What a minibinder needs on one face of 5-deoxy-glucuronate isomerase

The target is 5-deoxy-glucuronate isomerase from Enterobacteriaceae, a bacterial enzyme of inositol breakdown; the sequence shown may be one domain of it. Everything said here about binding, structures and outcomes alike, is computed by structure prediction and not measured.

Target sequence: MGFAAYQLQEGQVLELPAVEEERCLVLVAGRATVDTPLARFPEIGDRMSPFERRKPWAVYVTSGEAVKVQALTALELAVCSAPGKGTYATRLIAPQDIDAEARGKGHNQRYVHNILPEDKPADSLLVVEVYTNEGCTSSYPSHKHDVDNPPHETYLEETYYHRLNPPQGFCMQRVYTDDRALDECMAVYDKDVVKVPKGYHPGGDDGPGTTATT

The site is a sheet surface with loops around it. Two stretches of target strand, S138 to Y140 and F170 to Y176, offer backbone for a binder strand to pair with. Between and beside them lie nonpolar side chains (F170, M172, M186), tyrosines (Y140, Y160, Y176, Y189) and charged groups: R174 and R180 are positive, while E134, D183 and E184 are negative. H107, N108 and the loop from N133 to T137 form one border, and P166 to G169 another.

The binder is a 94-residue minibinder. Its fourth strand, N33 to F38, runs along both target stretches and pairs with them through backbone hydrogen bonds. Strands five to seven cover F170, M172, R174 and the acidic patch at D183 and E184.

Starting design: GQEIESVTLTVRDLDTGTSFPPMTMSNGEPPGNLVFPFRLDPDVERYDLIADLDIVYRTSDGRRWRKRYRFRLRLRDGRHSSEQLEKFEAEEIR

Predicted complex (target, then binder):
């Protein structure tokens, strides 16, 4: 499981080597051309800030393909990765491919762009973008799993990349598991990355590479 | 599992001695990760705050619990810092 955020200037090139992981490249802000040996996605991206609340452009990259990203503007790129077996081909994820939904109620109301959800082709990677308004909280409820299969279950690490507007604010993030193996609280600032390791849990969490925006 | 009944964030400004209005949110979803944002005006360049996060939740057996955290949060010269002042033990409540 991995995550990296990149800031590129116009004209700058990022090259990512072939690895035995599938990747989802999210154009958080800016425009780029993305190439792999088998596919080319020219001049994608349209929002210049995640706070425009428009759906992003992204690229799913199959395990084993190198990736070249040429920034056409200032570019903020999130690269999410997870173990992959090369089951699915490299493809574009355009805004029209992304479902938006509201989750929660009242003060837990948040808005979601499902960039790479469970029902779309990927070996193990899940990617969502979540917006939490002022006066609201966000929670990511545990996904239920059958505990009778623990030797064959893979527990997924969750990663939160936080963007805050205005940037001088903060979030209080609490991470807690039912077995109390993890019970921590932290202050989180703009562009911080929080990794949430999960011990086995009957409901399990499966949100690796999650992007959180306030 | 746990069901969060309320989350209250209380922020006090150590520079002025005054408090922001308490913010309380209801959250009926199962536990896991909780993210509670706090916004400041975009022109704020410095702060020194005490933040208390106070969580009331219900376990599946119907008992109610209270978990609290206290932090000192600072912004100075463009740099953020945080210090956990206290992590309170969970307490059963009526």
């Amino acid at each position: 499981m991995g995550f990296a955020a990149y800031q590129l200037q116009e004209g700058q090139v990022l090259e990512l080597p072939a690895v035995e992981e599938e990747r989802c490249l999210v154009l958080v802000a800016g425009r780029a051309t993305v190439d792999t040996p088998l596919a080319r996605f020219p001049e994608i991206g349209d929002r210049m800030s995640p706070f425009e609340r428009r759906k992003p452009w992204a690229v799913y990259v199959t395990s084993g393909e190198a990736v070249k990203v040429q920034a056409l503007t200032a570019l903020e790129l999130a690269v999410c990765s997870a173990p992959g077996k090369g089951t699915y081909a490299t493809r574009l994820i355009a805004p029209q491919d992304i479902d938006a939904e509201a989750r929660g109620k009242g003060h837990n109301q948040r808005y979601v762009h499902n960039i790479l959800p469970e029902d779309k082709p990927a070996d193990s990677l899940l990617v969502v973008e979540v917006y939490t308004n002022e006066g609201c909280t966000s929670s990511y409820p545990s996904h239920k799993h059958d505990v009778d299969n623990p030797p064959h279950e893979t527990y997924l690490e969750e990663t939160y990349y936080h963007r805050l507007n205005p940037p001088q604010g903060f979030c209080m993030q609490r991470v807690y598991t039912d077995d109390r193996a993890l019970d921590e609280c932290m202050a989180v600032y703009d562009k911080d990355v929080v990794k949430v390791p999960k011990g086995y849990h009957p409901g399990g969490d499966d949100g690796p590479g999650t992007t959180a925006t306030t | 599992g746990q069901e969060i009944e309320s989350v209250t964030l209380t922020v006090r400004d150590l520079d002025t001695g005054t408090s922001f209005p308490p913010m309380t949110m209801s959250n009926g979803e199962p536990p896991g990760n909780l993210v509670f944002p706090f916004r400041l005006d975009p022109d704020v360049e410095r702060y020194d705050l005490i933040a208390d996060l106070d969580i009331v939740y219900r376990t599946s057996d119907g008992r109610r619990w209270r978990k609290r955290y206290r932090f000192r949060l600072r912004l100075r010269d463009g740099r953020h810092s945080s210090e956990q002042l206290e992590k309170f033990e969970a307490e059963e409540i009526r």

1. Does it matter which positive side chain sits at binder position 39? The mutation is R39K. R39 is in the loop after the fourth strand, where it lies against the target's E134 and P166 and forms a salt bridge with E134. The variant is predicted to be tolerated, about level with the starting design, which remains the running best. K39 keeps both contacts and the salt bridge, probably because lysine carries the same positive charge to E134.

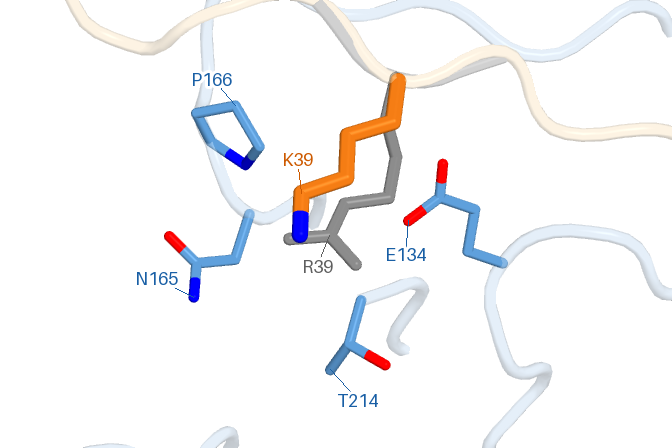
Close-up of R39K with the target's E134, N165, P166 and T214; the old side chain is gray, the new one orange and the target's residues blue. Here and below, any dashes link polar atoms that lie close in one sampled model; some don't hold up in repeat predictions, and the text doesn't count them.

2. What follows from changing three contact residues on three strands, V35T + Y69F + K87E? V35 is in the middle of the fourth strand, against the target's H162, C171 and Q173, and its backbone pairs with S138. Y69 lies over R174 and C185 and hydrogen-bonds to R174 and D183. K87 forms a salt bridge with E184 and a hydrogen bond to the backbone of D183. Together these mutations are predicted to be damaging, and the running best is unchanged. T35 still pairs with S138 but reaches only C171, F69 has lost both hydrogen bonds, and E87 now sits near D183. Repulsion between those two acids is a likely contributor, though the shares of the three mutations cannot be separated.

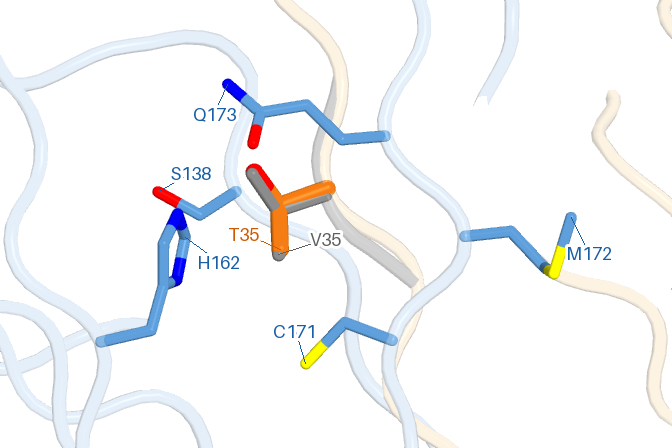
Close-up of V35T with the target's S138, H162, C171, M172 and Q173.

3. Can the loops and the start of strand five take N27L + D41L + Y47Q? N27 rests on the target's N108, D41 comes only marginally near P166 and Q168, and Y47 hydrogen-bonds to the backbone of Q168. The variant is a poorer predicted binder than the running best, which stays in place. L27 now reaches H107 as well as N108, but L41 and Q47 have no steady partner. Elsewhere, E29 loses its salt bridge with R110, and G32 its backbone pairing with Y176. The lost polar contacts probably outweigh the added nonpolar one, but nothing here isolates any of the three mutations.

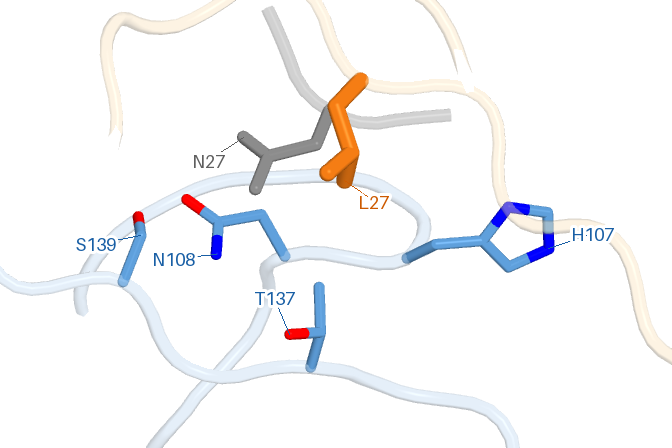
Close-up of N27L with the target's H107, N108, T137 and S139.

4. How does the target's F170 respond to a charge placed against it? The mutation is L73R. L73 is on the sixth strand, and its side chain lies on F170. The change is predicted to be severely damaging, so the running best does not move. The model no longer settles on a trustworthy arrangement of the two chains, which leaves no new contacts to describe. A likely reason is that a long, charged arginine is a poor replacement for a nonpolar leucine beside a phenylalanine.

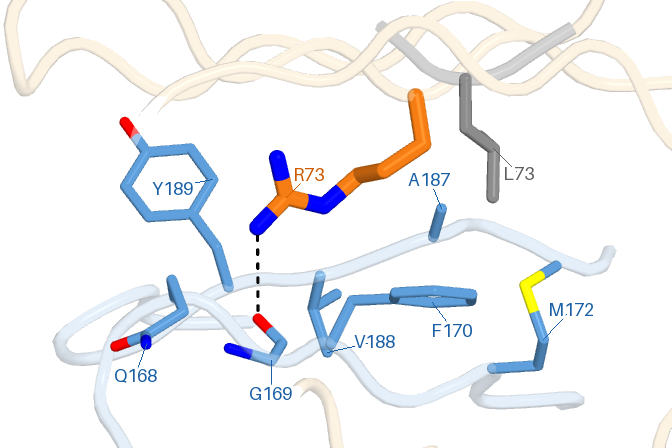
Close-up of L73R with the target's Q168, G169, F170, M172, A187, V188 and Y189.

5. Is the aromatic ring at position 36 needed? The mutation is F36L. F36 is on the central fourth strand; its side chain lies on the target's T137 and its backbone pairs with M172. The variant comes out level with the running best, so the mutation is predicted to be tolerated but is not carried forward. L36 keeps both contacts, and L9 newly reaches M172, while the backbone hydrogen bonds from S26 to H107 and from G32 to Y176 disappear. Leucine is smaller but still nonpolar, which probably suffices beside T137.

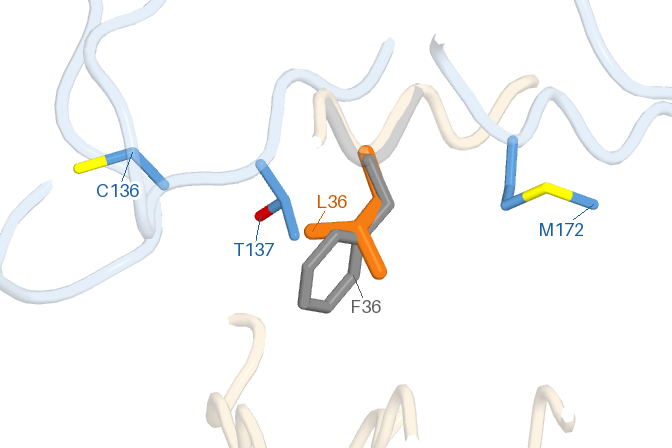
Close-up of F36L with the target's C136, T137 and M172.

6. What if the nonpolar residue two positions earlier becomes polar? The mutation is L34Q. L34 covers the target's T137 with its side chain, and its backbone pairs with R174. This is a poorer predicted binder, and the running best holds. Q34 keeps the backbone pairing and adds a hydrogen bond to R174, but it no longer covers T137. Y69 also loses its hold on R174, and G32 its pairing with Y176. The polar side chain appears to gain one contact with R174 at the expense of others.

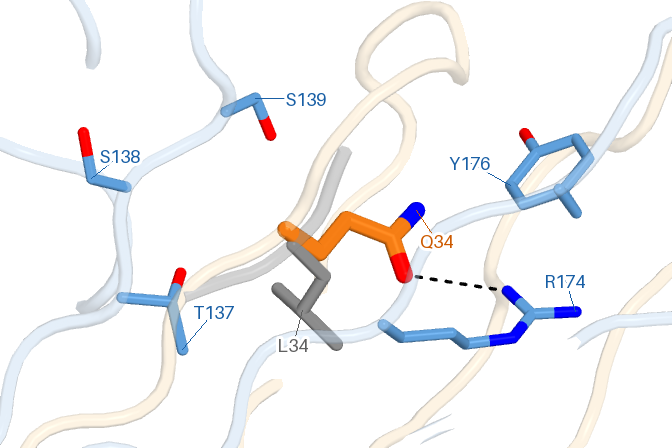
Close-up of L34Q with the target's T137, S138, S139, R174 and Y176.

7. What do E29D + F36W + L53R do together? E29 sits on N108, hydrogen-bonds to S139 and forms a salt bridge with R110. F36 touches T137 and pairs with M172, and L53 lies at the fringe of M172 and C185. The combination is predicted to be strongly damaging, and the running best remains as it was. Again the model finds no dependable placement, so the contacts cannot explain the result. The larger tryptophan and the new charge near M172 are both plausible contributors, but the blame cannot be divided.

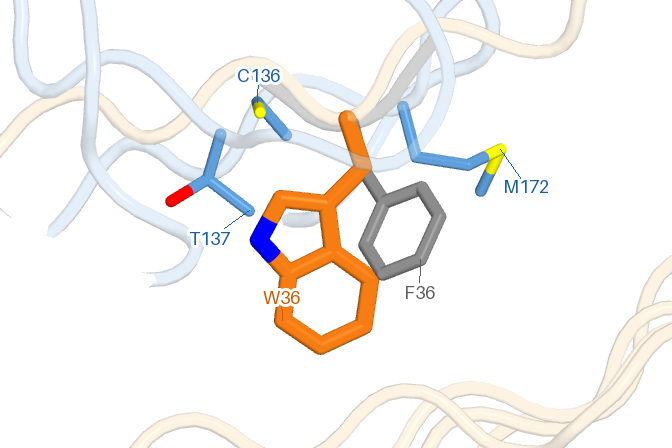
Close-up of F36W with the target's C136, T137 and M172.

8. Does the long side chain of M25 matter at the edge of the site? The mutation is M25T. M25, on the third strand, spreads over the target's H107, G135, C136 and T137. The shorter residue is predicted to be tolerated, with no clear gain or loss, and the running best keeps its methionine. T25 still touches H107 and T137 but gives up G135 and C136, and the neighboring S26 loses its backbone hydrogen bond to H107. The remaining contacts may be enough at this border.

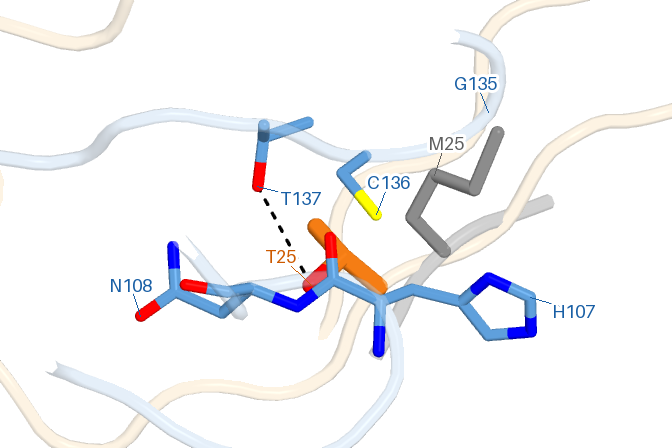
Close-up of M25T with the target's H107, N108, G135, C136 and T137.

9. What does one extra methyl group do at position 82? The mutation is S82T. S82 is on the seventh strand, only just within reach of the target's A187 and Y189. The prediction is neutral: the variant matches the running best and does not replace it. T82 does make more of its surroundings, resting on A187 and hydrogen-bonding to Y189, while G32 loses its backbone pairing with Y176. The gain and the loss may roughly cancel.

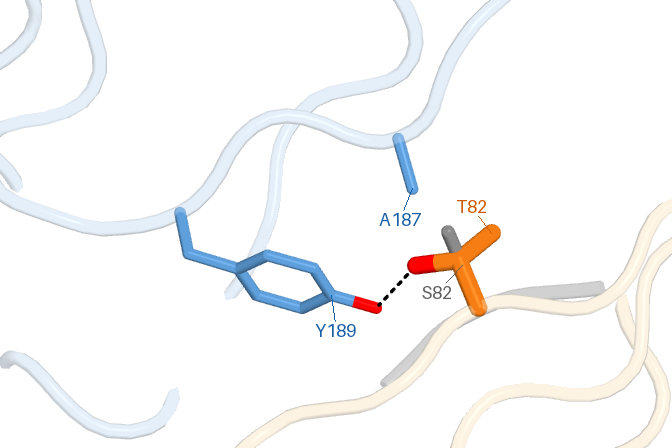
Close-up of S82T with the target's A187 and Y189.

10. How does an acidic residue compare with proline beside Y176? The mutation is P31D. P31 is in the loop leading into the fourth strand and rests on the target's Y176. The mutation is predicted to be advantageous, so P31D is carried forward in a new running best. D31 stays against Y176 and adds a hydrogen bond to it, and the backbone of Q2 gains one to the same residue. Y47 loses its hydrogen bond to the backbone of Q168. The likely benefit is that aspartate's side chain can hydrogen-bond to the tyrosine, whereas proline's cannot.

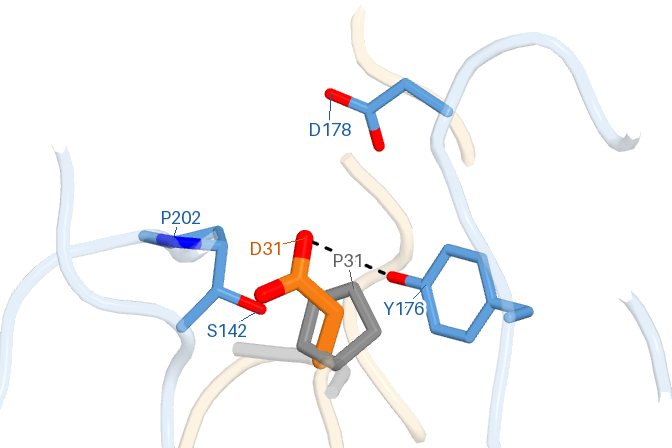
Close-up of P31D with the target's S142, Y176, D178 and P202.

11. What happens when F36V + T59D + F71H are added to P31D? F36 still touches T137 and pairs with M172. T59 is on the fifth strand, at the margin of R180. F71, on the sixth, covers M172, C185 and M186. The result is a better predicted binder, and all three mutations join P31D in the new running best. V36 keeps both of F36's contacts, and D59 has no steady partner. H71 gives up M186 but hydrogen-bonds to the backbone of C185, as does Q84. L40 now reaches G169 and F170, while D31 no longer rests on Y176. Histidine's ability to combine packing with a hydrogen bond may help, but the gain belongs to the set.

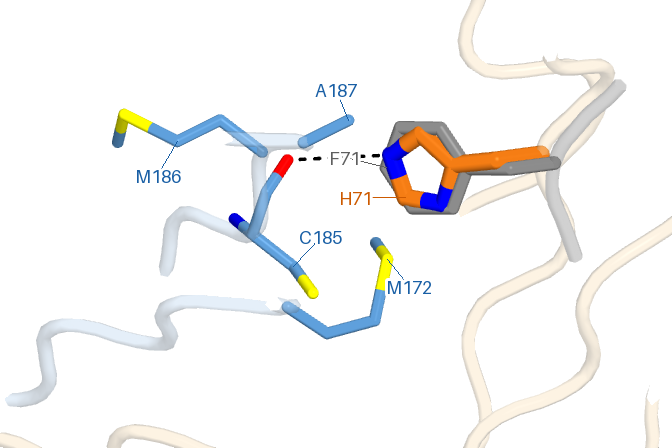
Close-up of F71H with the target's M172, C185, M186 and A187.

12. Can the bare loop position 28 be put to use? The mutation is G28I. G28 has no steady contact with the target. The variant is predicted to be about equal to the running best, which keeps its glycine. I28 settles on N108, the backbone of E29 hydrogen-bonds to N108, and D31 hydrogen-bonds to the backbone of Y140, while N33 loses its packing on Y140. A nonpolar side chain against a polar asparagine is probably a modest match.

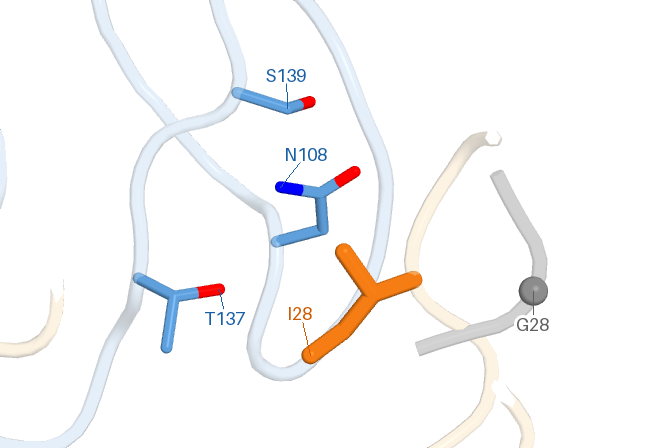
Close-up of G28I with the target's N108, T137 and S139.

13. Does a side chain at position 32 add anything? The mutation is G32L. G32 begins the fourth strand and meets the target only through backbone pairing with Y176. The larger residue is predicted to be tolerated, without improving on the running best. L32 keeps the pairing and also lies on T177 and K198, and Q2 gains a hydrogen bond to the backbone of Y176. These added contacts look favorable, and the model does not show why they bring no gain.

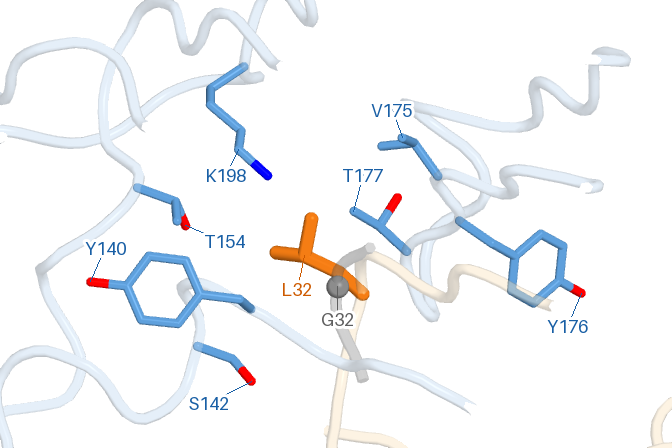
Close-up of G32L with the target's Y140, S142, T154, V175, Y176, T177 and K198.

14. Would a negative charge near the target's arginines serve better than a neutral side chain? The mutation is Q2E. Q2, near the start of the chain, now hydrogen-bonds to R174 and rests on Y176. There is no meaningful predicted difference, and the running best keeps Q2. E2 gives up both contacts and forms a salt bridge with R180 instead. One set of interactions probably substitutes for the other.

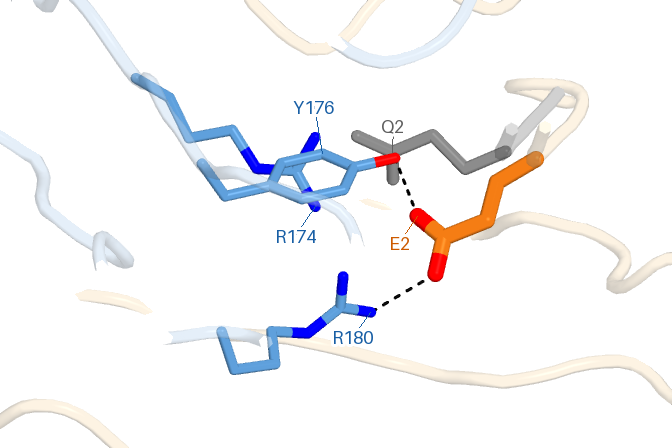
Close-up of Q2E with the target's R174, Y176 and R180.

15. What do D31E + V35I + H80P do together? D31 is now only marginally near Y140 and R174. V35 still pairs with S138 and touches H162, C171 and Q173, and H80 rests on Y189. The trio is predicted to be tolerated, level with the running best, which is retained. E31 remains marginal and P80 stays on Y189. I35 keeps V35's contacts and extends to S138 and Y160, while L34 loses its packing on T137. Isoleucine is nonpolar like valine, which probably explains how easily it fits.

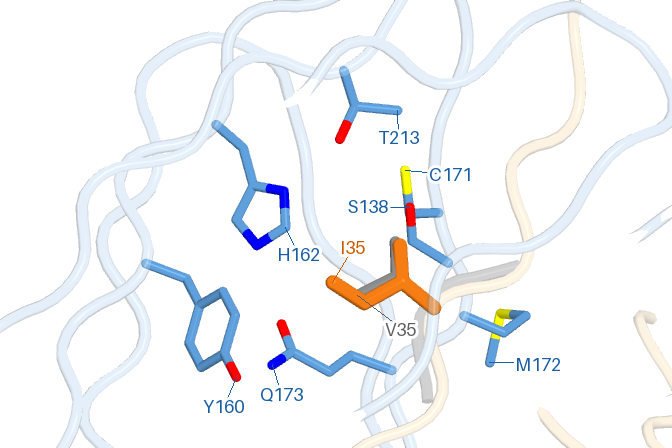
Close-up of V35I with the target's S138, Y160, H162, C171, M172, Q173 and T213.

16. And what of E29Q + N33V + F38I? E29 is now at the margin of N108 and S139. N33 pairs with Y140, lies on Y140 and Y160, and hydrogen-bonds to Y160 and Q173. F38 pairs with F170 and covers it. This combination is predicted to be highly damaging, and the running best stands. Q29 rests on N108, and I38 keeps both contacts with F170. V33 keeps its pairing and touches Q173 and V175 too, but its hydrogen bonds to Y160 and Q173 are gone. P30, L49 and A90 even gain contacts. Losing N33's polar side chain is the most visible cost, though the result cannot be pinned on it alone.

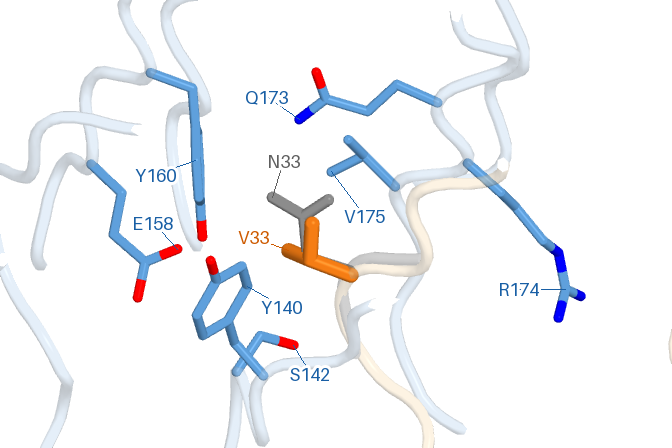
Close-up of N33V with the target's Y140, S142, E158, Y160, Q173, R174 and V175.

The best design overall is therefore the one carrying P31D + F36V + T59D + F71H. It is predicted to be a far better binder than the starting design, with a confidently modelled interface.

Final design: GQEIESVTLTVRDLDTGTSFPPMTMSNGEPDGNLVVPFRLDPDVERYDLIADLDIVYRDSDGRRWRKRYRHRLRLRDGRHSSEQLEKFEAEEIR

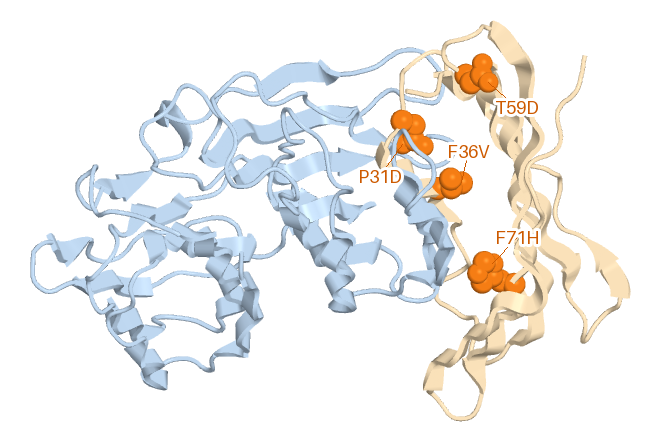
The whole final complex, with the target pale blue, the binder pale orange and the side chains that differ from the start shown as orange spheres.

What does this target want from a binder? The predictions favor a central strand, positions 33 to 38, that pairs with the backbone of both S138 to Y140 and F170 to M172 and on to R174. Within it, position 34 should stay nonpolar, since glutamine there is damaging on its own. Position 35 suits valine, with isoleucine accepted in a mixed variant. Position 36 accepts leucine, and valine is part of an improving set; tryptophan appears only in a failed combination. Asparagine at 33 looks worth keeping for its hydrogen bonds to Y160 and Q173, although its replacement was never tested alone.

Around that strand, position 73 needs a nonpolar side chain against F170, and arginine there is the clearest thing to avoid. Aspartate at 31 is favored over proline, though its contact with Y176 fades in the final model, so the reason is less certain than the gain. Histidine at 71 is promising, but its benefit is not isolated. Facing D183 and E184, the models support lysine at 67 and 87 and tyrosine at 69; an acid at 87 is best avoided, with the caution that it was tried only alongside other changes. The edges are more forgiving: positions 2, 25, 28, 32, 39 and 82 each accept the single change tried there, so they are reasonable places to vary a design. Whether any of these proteins truly binds is still unknown.